Biochemist: The target is the bacterial small ribosomal subunit protein bS16: MAVKIRLQQTGSRNRRTYRVVVMDESKRRDGAVIEYVGFVNPLVKPQQVKIDKERMAYWKSKGALPTPGVAKLLG

The starting nanobody, numbered sequentially like the target, is: QVQLQESGGGLVQAGGSLRLSCAASRSISSFDSMNWYRQPPGMQRELVATIAILDYTDYADSVKGRFTISRDRARNTVYLQMNSLKPEDTGVYYCNARGPPTEYYGAREYWGQGTQVTVSS

In silico complex, binder last:
């Protein structure tokens, strides 16, 4: 099972913000979003980051892999 | 404000079955996930089953193959079908709903009052 935790772009091209999403990448049509677990707005300083830490930890315990972008965000 | 009401708990012999229901006071389509937790006697509450976006489901290893989570969006109700029950499944079962973090607020979480499940030998 190819479950990833990754950034998904949202907002307009002039206001790019992101969701942190748990996604089943074995589903090819744009992937299947399992759950949204965060929000990121890099347009403000310091950047706005909101994470559902409990669900993030849950999905990681089930083998979901943070992408490099998410891992950098988490520190 | 969201209210969740569990029902269907009770006493059952080992090997038996129960179906729990969780009725929500508003559309369950507004949540990213609906979950069942349980609290065995003297232990911490643990996640048992989740049903997430597009009916993606996942289960604790201890119940996989025996329990099935489902939902009826028209009735705003989430179910937990529990088959092949064991004494170690005894505990208080809680319904839980979660909304995602947004630009404006963090994750939101709502709990029911719980329903007792007792599985005798």
């Amino acid at each position: 099972m190819a479950v990833k935790i990754r950034l998904q772009q949202t907002g307009s091209r002039n206001r790019r913000t992101y969701r942190v999403v748990v996604m089943d990448e074995s589903k090819r049509r744009d992937g299947a979003v399992i759950e949204y677990v965060g929000f990121v707005n890099p347009l403000v300083k310091p950047q706005q980051v909101k994470i559902d830490k409990e669900r993030m930890a849950y999905w990681k315990s089930k083998g979901a892999l943070p992408t490099p972008g998410v891992a950098k965000l988490l520190g | 404000q969201v209210q969740l009401q569990e029902s269907g708990g009770g006493l059952v012999q080992a090997g038996g079955s129960l179906r729990l229901s969780c009725a929500a006071s508003r559309s369950i389509s507004s949540f990213d996930s609906m979950n069942w937790y349980r609290q065995p006697p003297g232990m911490q509450r643990e996640l048992v089953a989740t049903i997430a976006i597009l009916d993606y489901t996942d289960y604790a290893d201890s119940v996989k193959g025996r329990f099935t989570i489902s939902r009826d969006r028209a009735r705003n109700t989430v179910y937990l079908q529990m088959n092949s029950l064991k004494p170690e499944d005894t505990g208080v079962y809680y319904c839980n709903a979660r909304g995602p973090p947004t630009e404006y607020y963090g994750a939101r979480e709502y709990w029911g009052q719980g329903t007792q499940v007792t599985v005798s030998s």

All structures and binding outcomes here are computed predictions, not measurements.

What does Y56S do in the binder's CDR2?

Structural biologist: Tyr56 packs against the target's Ile34 and Trp59. The predicted effect is strongly negative, and no reliable binding pose emerges. Serine is probably too small to cover that hydrophobic patch.

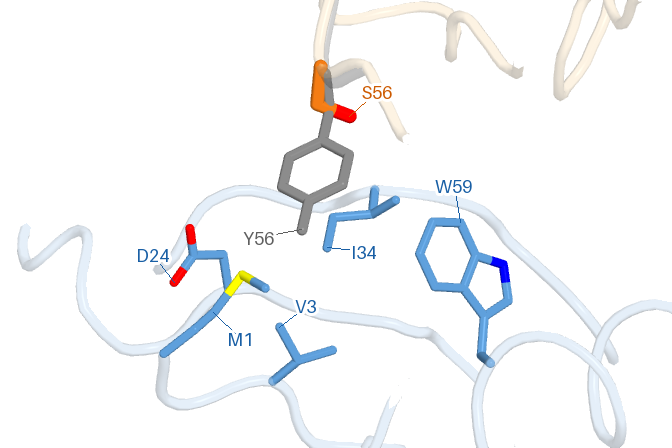
Y56S overlaid on the earlier pose near Ile34 and Trp59, with the old side chain gray, the new one orange and target residues blue. These views use one predicted model apiece and draw its polar contacts as dashes; the description keeps to bonds found in a majority of the models.

Biochemist: And R98F, in CDR3?

Structural biologist: Arg98 forms salt bridges with the target's Asp52 and Glu54 and lies against its Arg55, despite their like charges. This mutant has a large negative predicted effect. It cannot be placed confidently, likely because phenylalanine offers the acids no countercharge.

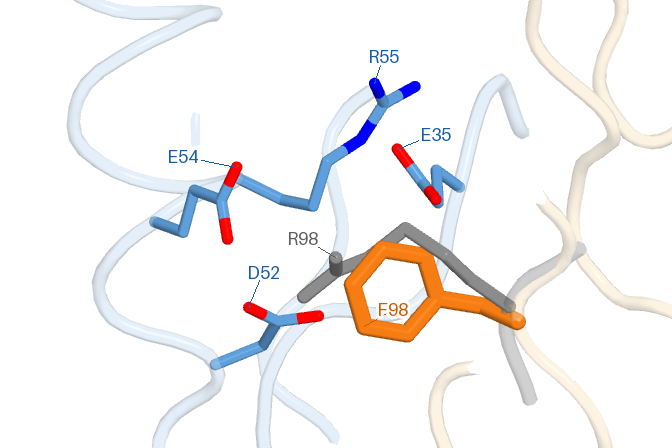
R98F overlaid on the earlier pose near target Asp52, Glu54 and Arg55.

Biochemist: What about D32T, in CDR1?

Structural biologist: Asp32 hydrogen-bonds to the backbone of target Tyr36. The predicted effect is positive, so D32T is kept. Threonine preserves that bond and packs on target Glu35, and removing a negative charge beside this acid probably helps.

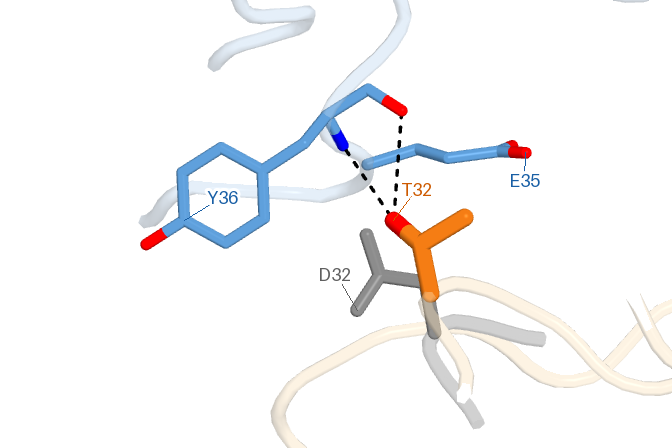
D32T with target Glu35 and Tyr36.

Biochemist: Does S29D, in the same loop, matter?

Structural biologist: Ser29 has no lasting contact with the target. The predicted effect is neutral against the best design so far, so serine stays. Aspartate finds no steady partner either.

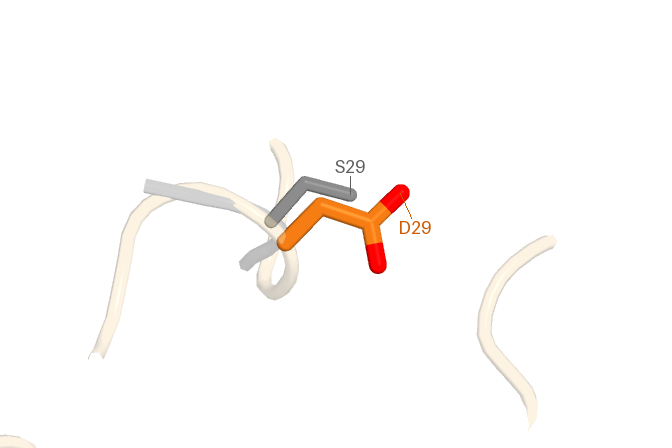
S29D, with no target residue close enough to draw.

Biochemist: How does Y104P fare in CDR3?

Structural biologist: Tyr104 only grazes target Lys50. The predicted effect is sharply negative. Proline brushes target Gln48 and Lys50, while binder Pro101 shifts from Lys50 and Asp52 toward Tyr36, and binder Glu103 loses its salt bridge to Arg15. Proline's constrained backbone may reshape the loop.

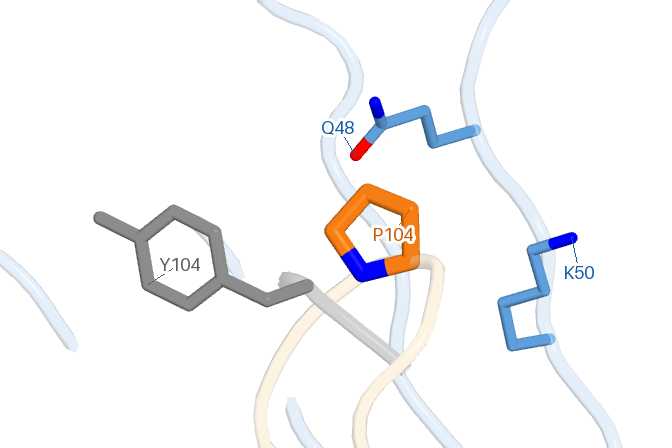
Y104P with target Gln48 and Lys50.

Biochemist: What happens with A52T in CDR2?

Structural biologist: Ala52 rests on target Ile34. Here the predicted effect is positive, and A52T joins D32T in the best design so far. Threonine retains that packing, reaches target Glu35 and hydrogen-bonds to Ile34's backbone. Its methyl and hydroxyl seem suited to this partly greasy, partly polar strand.

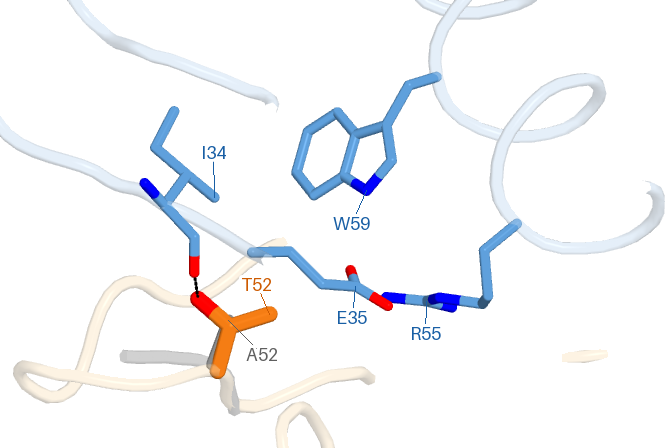
A52T with target Ile34, Glu35, Arg55 and Trp59.

Biochemist: And D58T+P101D+E103D?

Structural biologist: Binder Asp58 hydrogen-bonds to target Tyr58 and pairs with Lys62. Pro101 packs on the target's Val37, Gly38 and Lys50 through Asp52. Glu103 pairs with target Arg15, lies on Phe39 and bonds through its backbone to Gln48 and Lys50. Together the substitutions have a strongly negative predicted effect, leaving no dependable pose. An aspartate near target Asp52 could be repelled, but no single substitution can be blamed.

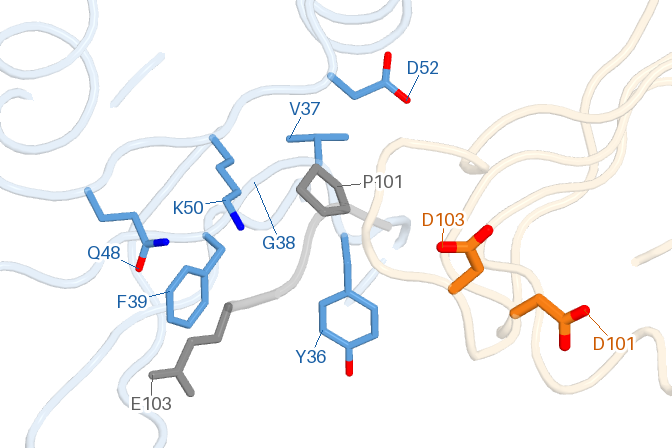
P101D and E103D overlaid on the earlier pose near target Val37, Phe39, Lys50 and Asp52.

Biochemist: What of I53M+L54F+E103N?

Structural biologist: In CDR2, Ile53 packs on target Val33, Ile34 and Tyr36 and shares a backbone bond with Ile34, while Leu54 skims Val33. Glu103 pairs with target Arg15. The predicted effect is roughly neutral, so none is adopted. Met53 retains only Tyr36, Phe54 spreads over target Val33 through Tyr36, and Asn103 keeps the packing and backbone bonds without the salt bridge. Gains may offset losses.

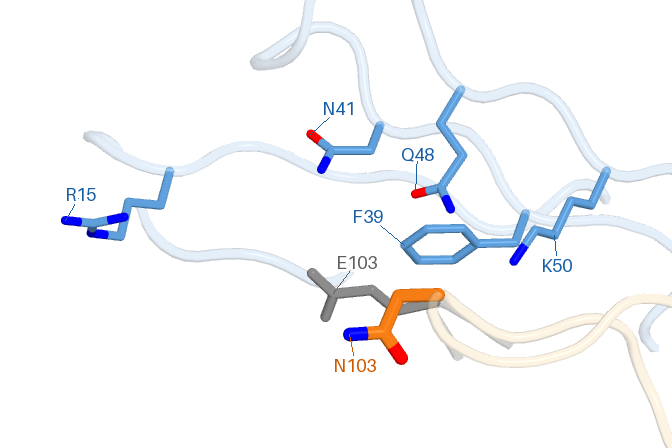
E103N with target Arg15, Phe39, Gln48 and Lys50.

Biochemist: What does Y105R do in CDR3?

Structural biologist: Tyr105 makes glancing contact with target Lys50. The prediction is essentially unchanged, and tyrosine stays. Arginine is just as peripheral, which may explain why its charge is tolerated.

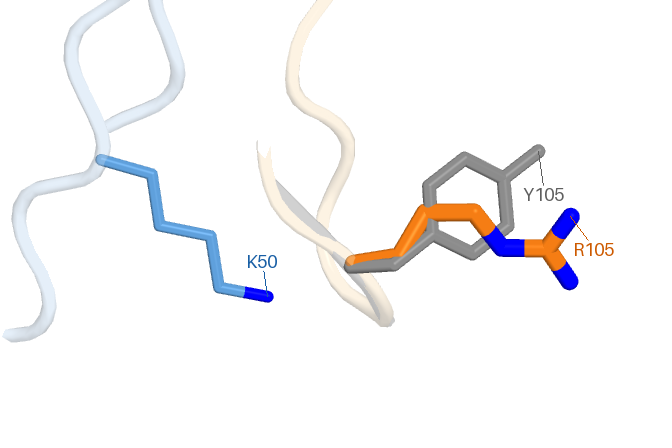
Y105R with target Lys50.

Biochemist: And P101L?

Structural biologist: Pro101 nestles against target Val37, Gly38 and Lys50 through Asp52. For this mutant the predicted effect is negative. Leucine holds only Val37 and Gly38, and binder Thr32 loses its contacts. Proline's compact ring probably fits better and steadies the loop.

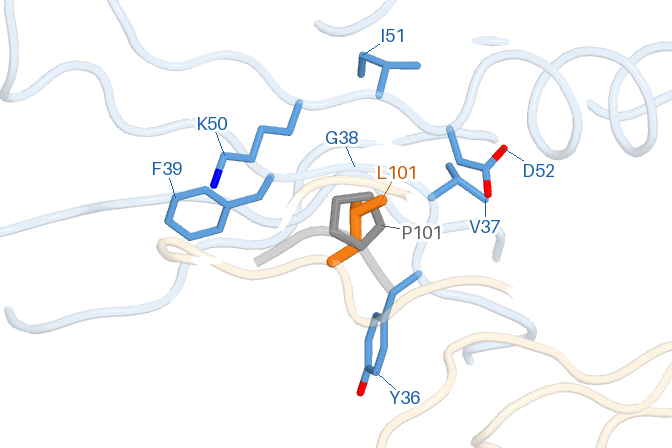
P101L with target Val37, Gly38, Lys50, Ile51 and Asp52.

Biochemist: How about T50S+P100K+Y105T?

Structural biologist: Thr50, in CDR2, hydrogen-bonds to target Arg55 and packs on Tyr58. Pro100 lies on target Tyr36, and Tyr105 grazes Lys50. The predicted effect is negative by a wide margin. Ser50 keeps the bond but loses the packing, the other new residues keep their partners, and binder Ile53 leaves Val33 and Ile34. Losing threonine's methyl or proline's rigidity might matter, but their effects are not separated.

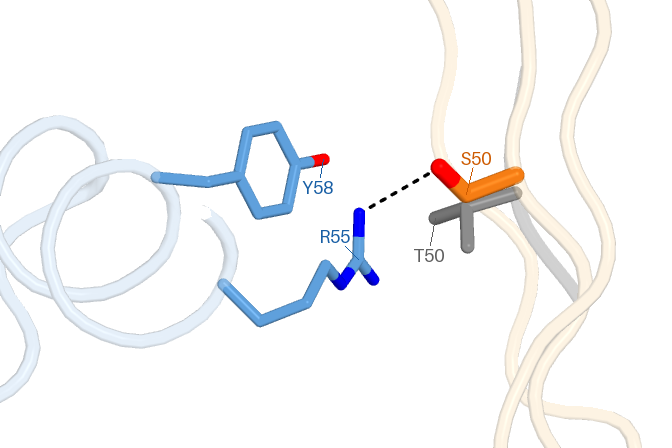
T50S with target Arg55 and Tyr58.

Biochemist: What does D58F do in CDR2?

Structural biologist: Asp58 engages the target's Tyr58 and Lys62. The predicted effect is about neutral, so aspartate remains. Phenylalanine packs on target Met1, Ile34 and Trp59 instead, while binder Tyr56 moves from Trp59 to Asp24. Hydrophobic packing apparently compensates for the lost polar bonds.

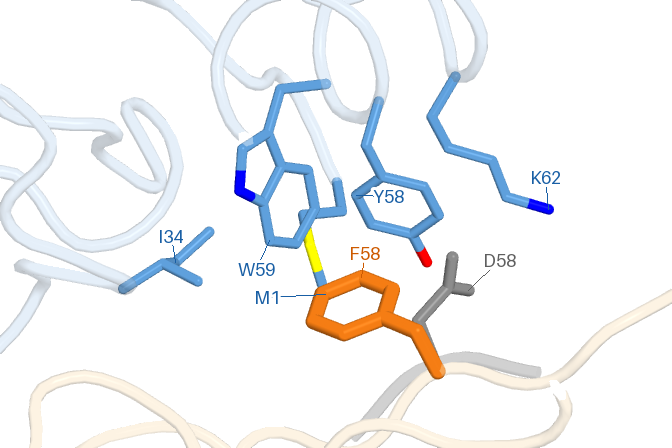
D58F with target Met1, Ile34, Tyr58, Trp59 and Lys62.

Biochemist: And L54A+Y59E+Y105R?

Structural biologist: Leu54 skims target Val33, Tyr59's backbone bonds to target Lys62, and Tyr105 brushes target Lys50. The combination has a positive predicted effect, and all three carry forward. Ala54 packs on target Ile34, which binder Ile53 leaves along with Val33. Glu59 has no steady contact, and Arg105 stays peripheral. Y105R alone was neutral, hinting at the CDR2 substitutions, but the contacts do not clearly explain the gain.

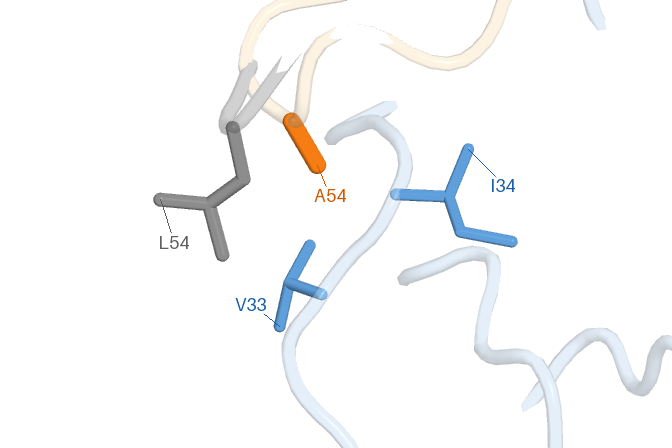
L54A with target Val33 and Ile34.

Biochemist: What about T32V+P101E+R105Q?

Structural biologist: Thr32 packs on target Glu35 and bonds to Tyr36's backbone, Pro101 sits between the target's Val37 and Asp52, and Arg105 grazes Lys50. Against the best design so far, the predicted effect is negative. Val32 packs on Tyr36 without the bond, Glu101 touches only Gly38, Phe39 and Lys50, and Gln105 gains a backbone bond to Lys50. The lost hydroxyl or proline could each contribute.

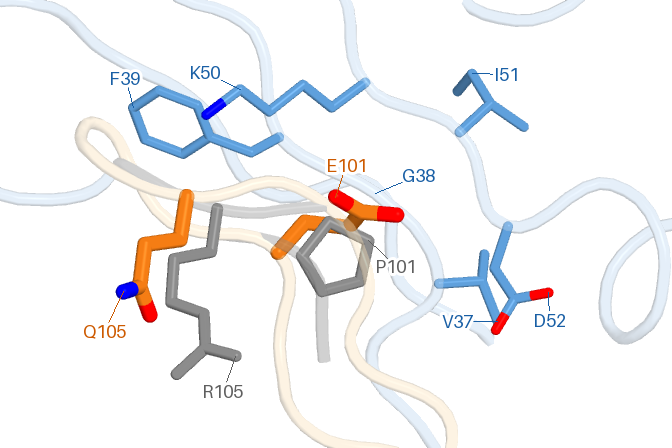
P101E and R105Q with target Gly38, Phe39, Lys50 and Asp52.

Biochemist: How does T32K+T50Q+T102Y fare?

Structural biologist: Thr32 contacts the target's Glu35 and Tyr36, Thr50 its Arg55 and Tyr58, and Thr102 bonds through its backbone to target Lys50. A large negative effect is predicted, with no trustworthy pose. Every replacement is bulkier, so crowding is plausible, though where is unclear.

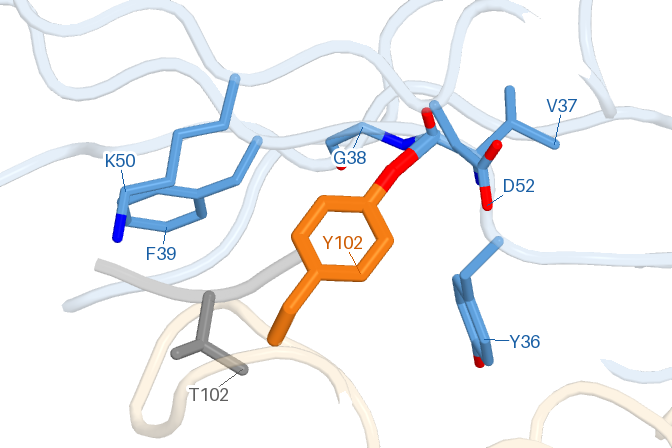
T102Y with target Tyr36 through Phe39, Lys50 and Asp52.

Biochemist: And D58Y+P101M+A107H?

Structural biologist: Asp58 bonds to target Tyr58 and Lys62, while Pro101 and Ala107 both touch target Asp52. The predicted effect is heavily negative. The binder's new Tyr58 hardly reaches the target's Tyr58, Met101 loses Val37, and His107 stays on Asp52. Binder Asn35 also loses its bond to Arg55. Unlike phenylalanine earlier, tyrosine finds no compensating packing, though any of the substitutions may contribute.

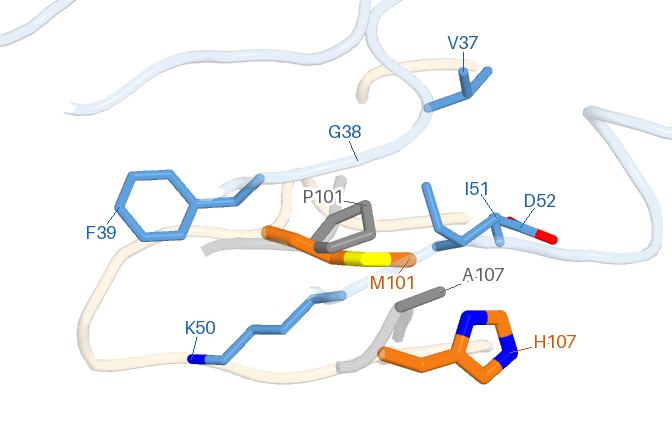
P101M and A107H with target Val37, Gly38, Lys50 and Asp52.

Biochemist: What happens with R98D?

Structural biologist: Arg98 still bridges target Asp52 and Glu54. The predicted effect is strongly negative, and the pose becomes uncertain. Like phenylalanine, aspartate removes the positive charge, and it probably repels those acids too.

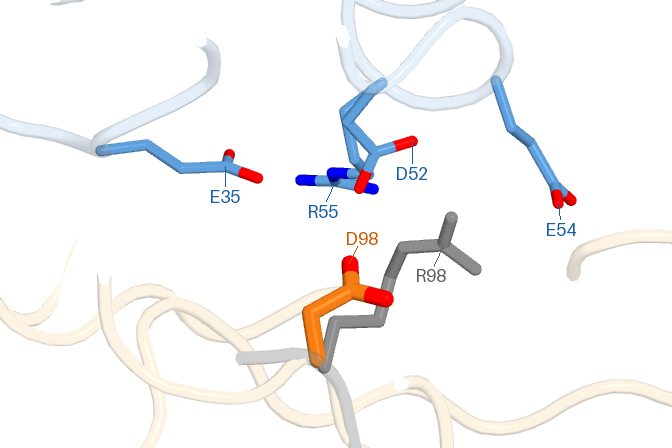
R98D overlaid on the earlier pose near target Asp52, Glu54 and Arg55.

Biochemist: And N35D, in CDR1?

Structural biologist: Asn35 hydrogen-bonds to target Arg55. The predicted effect comes out negative. Aspartate forms a salt bridge with Arg55, but binder Arg98 now sits close to that like charge. This repulsion, or the cost of stripping water from aspartate, may outweigh the new pairing.

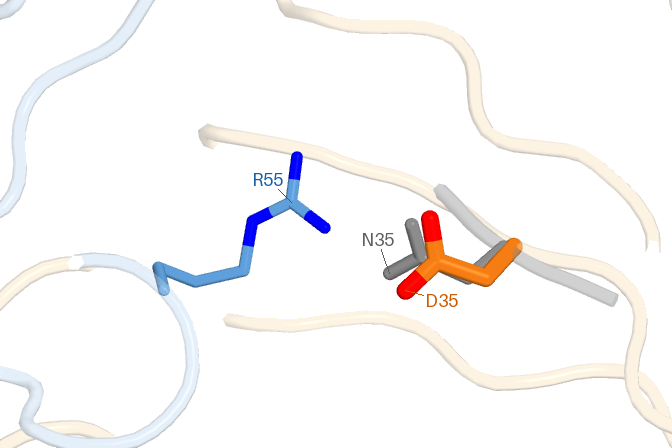
N35D with target Arg55.

Biochemist: Which design is best overall?

Structural biologist: The one carrying D32T+A52T+L54A+Y59E+Y105R, with a confidently modelled interface and a large positive predicted effect relative to the start: QVQLQESGGGLVQAGGSLRLSCAASRSISSFTSMNWYRQPPGMQRELVATITIADYTDEADSVKGRFTISRDRARNTVYLQMNSLKPEDTGVYYCNARGPPTEYRGAREYWGQGTQVTVSS

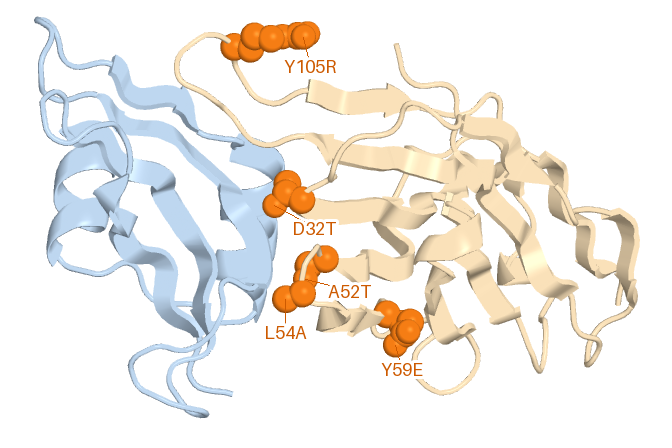
The final complex, with the target pale blue, the binder pale orange and side chains that differ from the start as orange spheres.

Biochemist: So what does this target want from a binder?

Structural biologist: The predictions favor a positive side chain at binder position 98, facing target Asp52 and Glu54, and a large aromatic at 56, covering target Ile34 and Trp59. They favor threonines at 32 and 52, which pack along the target's Ile34 to Tyr36 strand and bond to its backbone. Binder position 101 prefers compact proline, and 35 prefers neutral asparagine to aspartate beside target Arg55.

There is more latitude at binder positions 29 and 105, and 58 accepts either aspartate or phenylalanine. Alanine at 54 and glutamate at 59 are supported only in combination. The predictions argue against shrinking binder Tyr56, removing Arg98's charge, replacing Pro101, putting proline at 104, or assuming that an added salt bridge will help.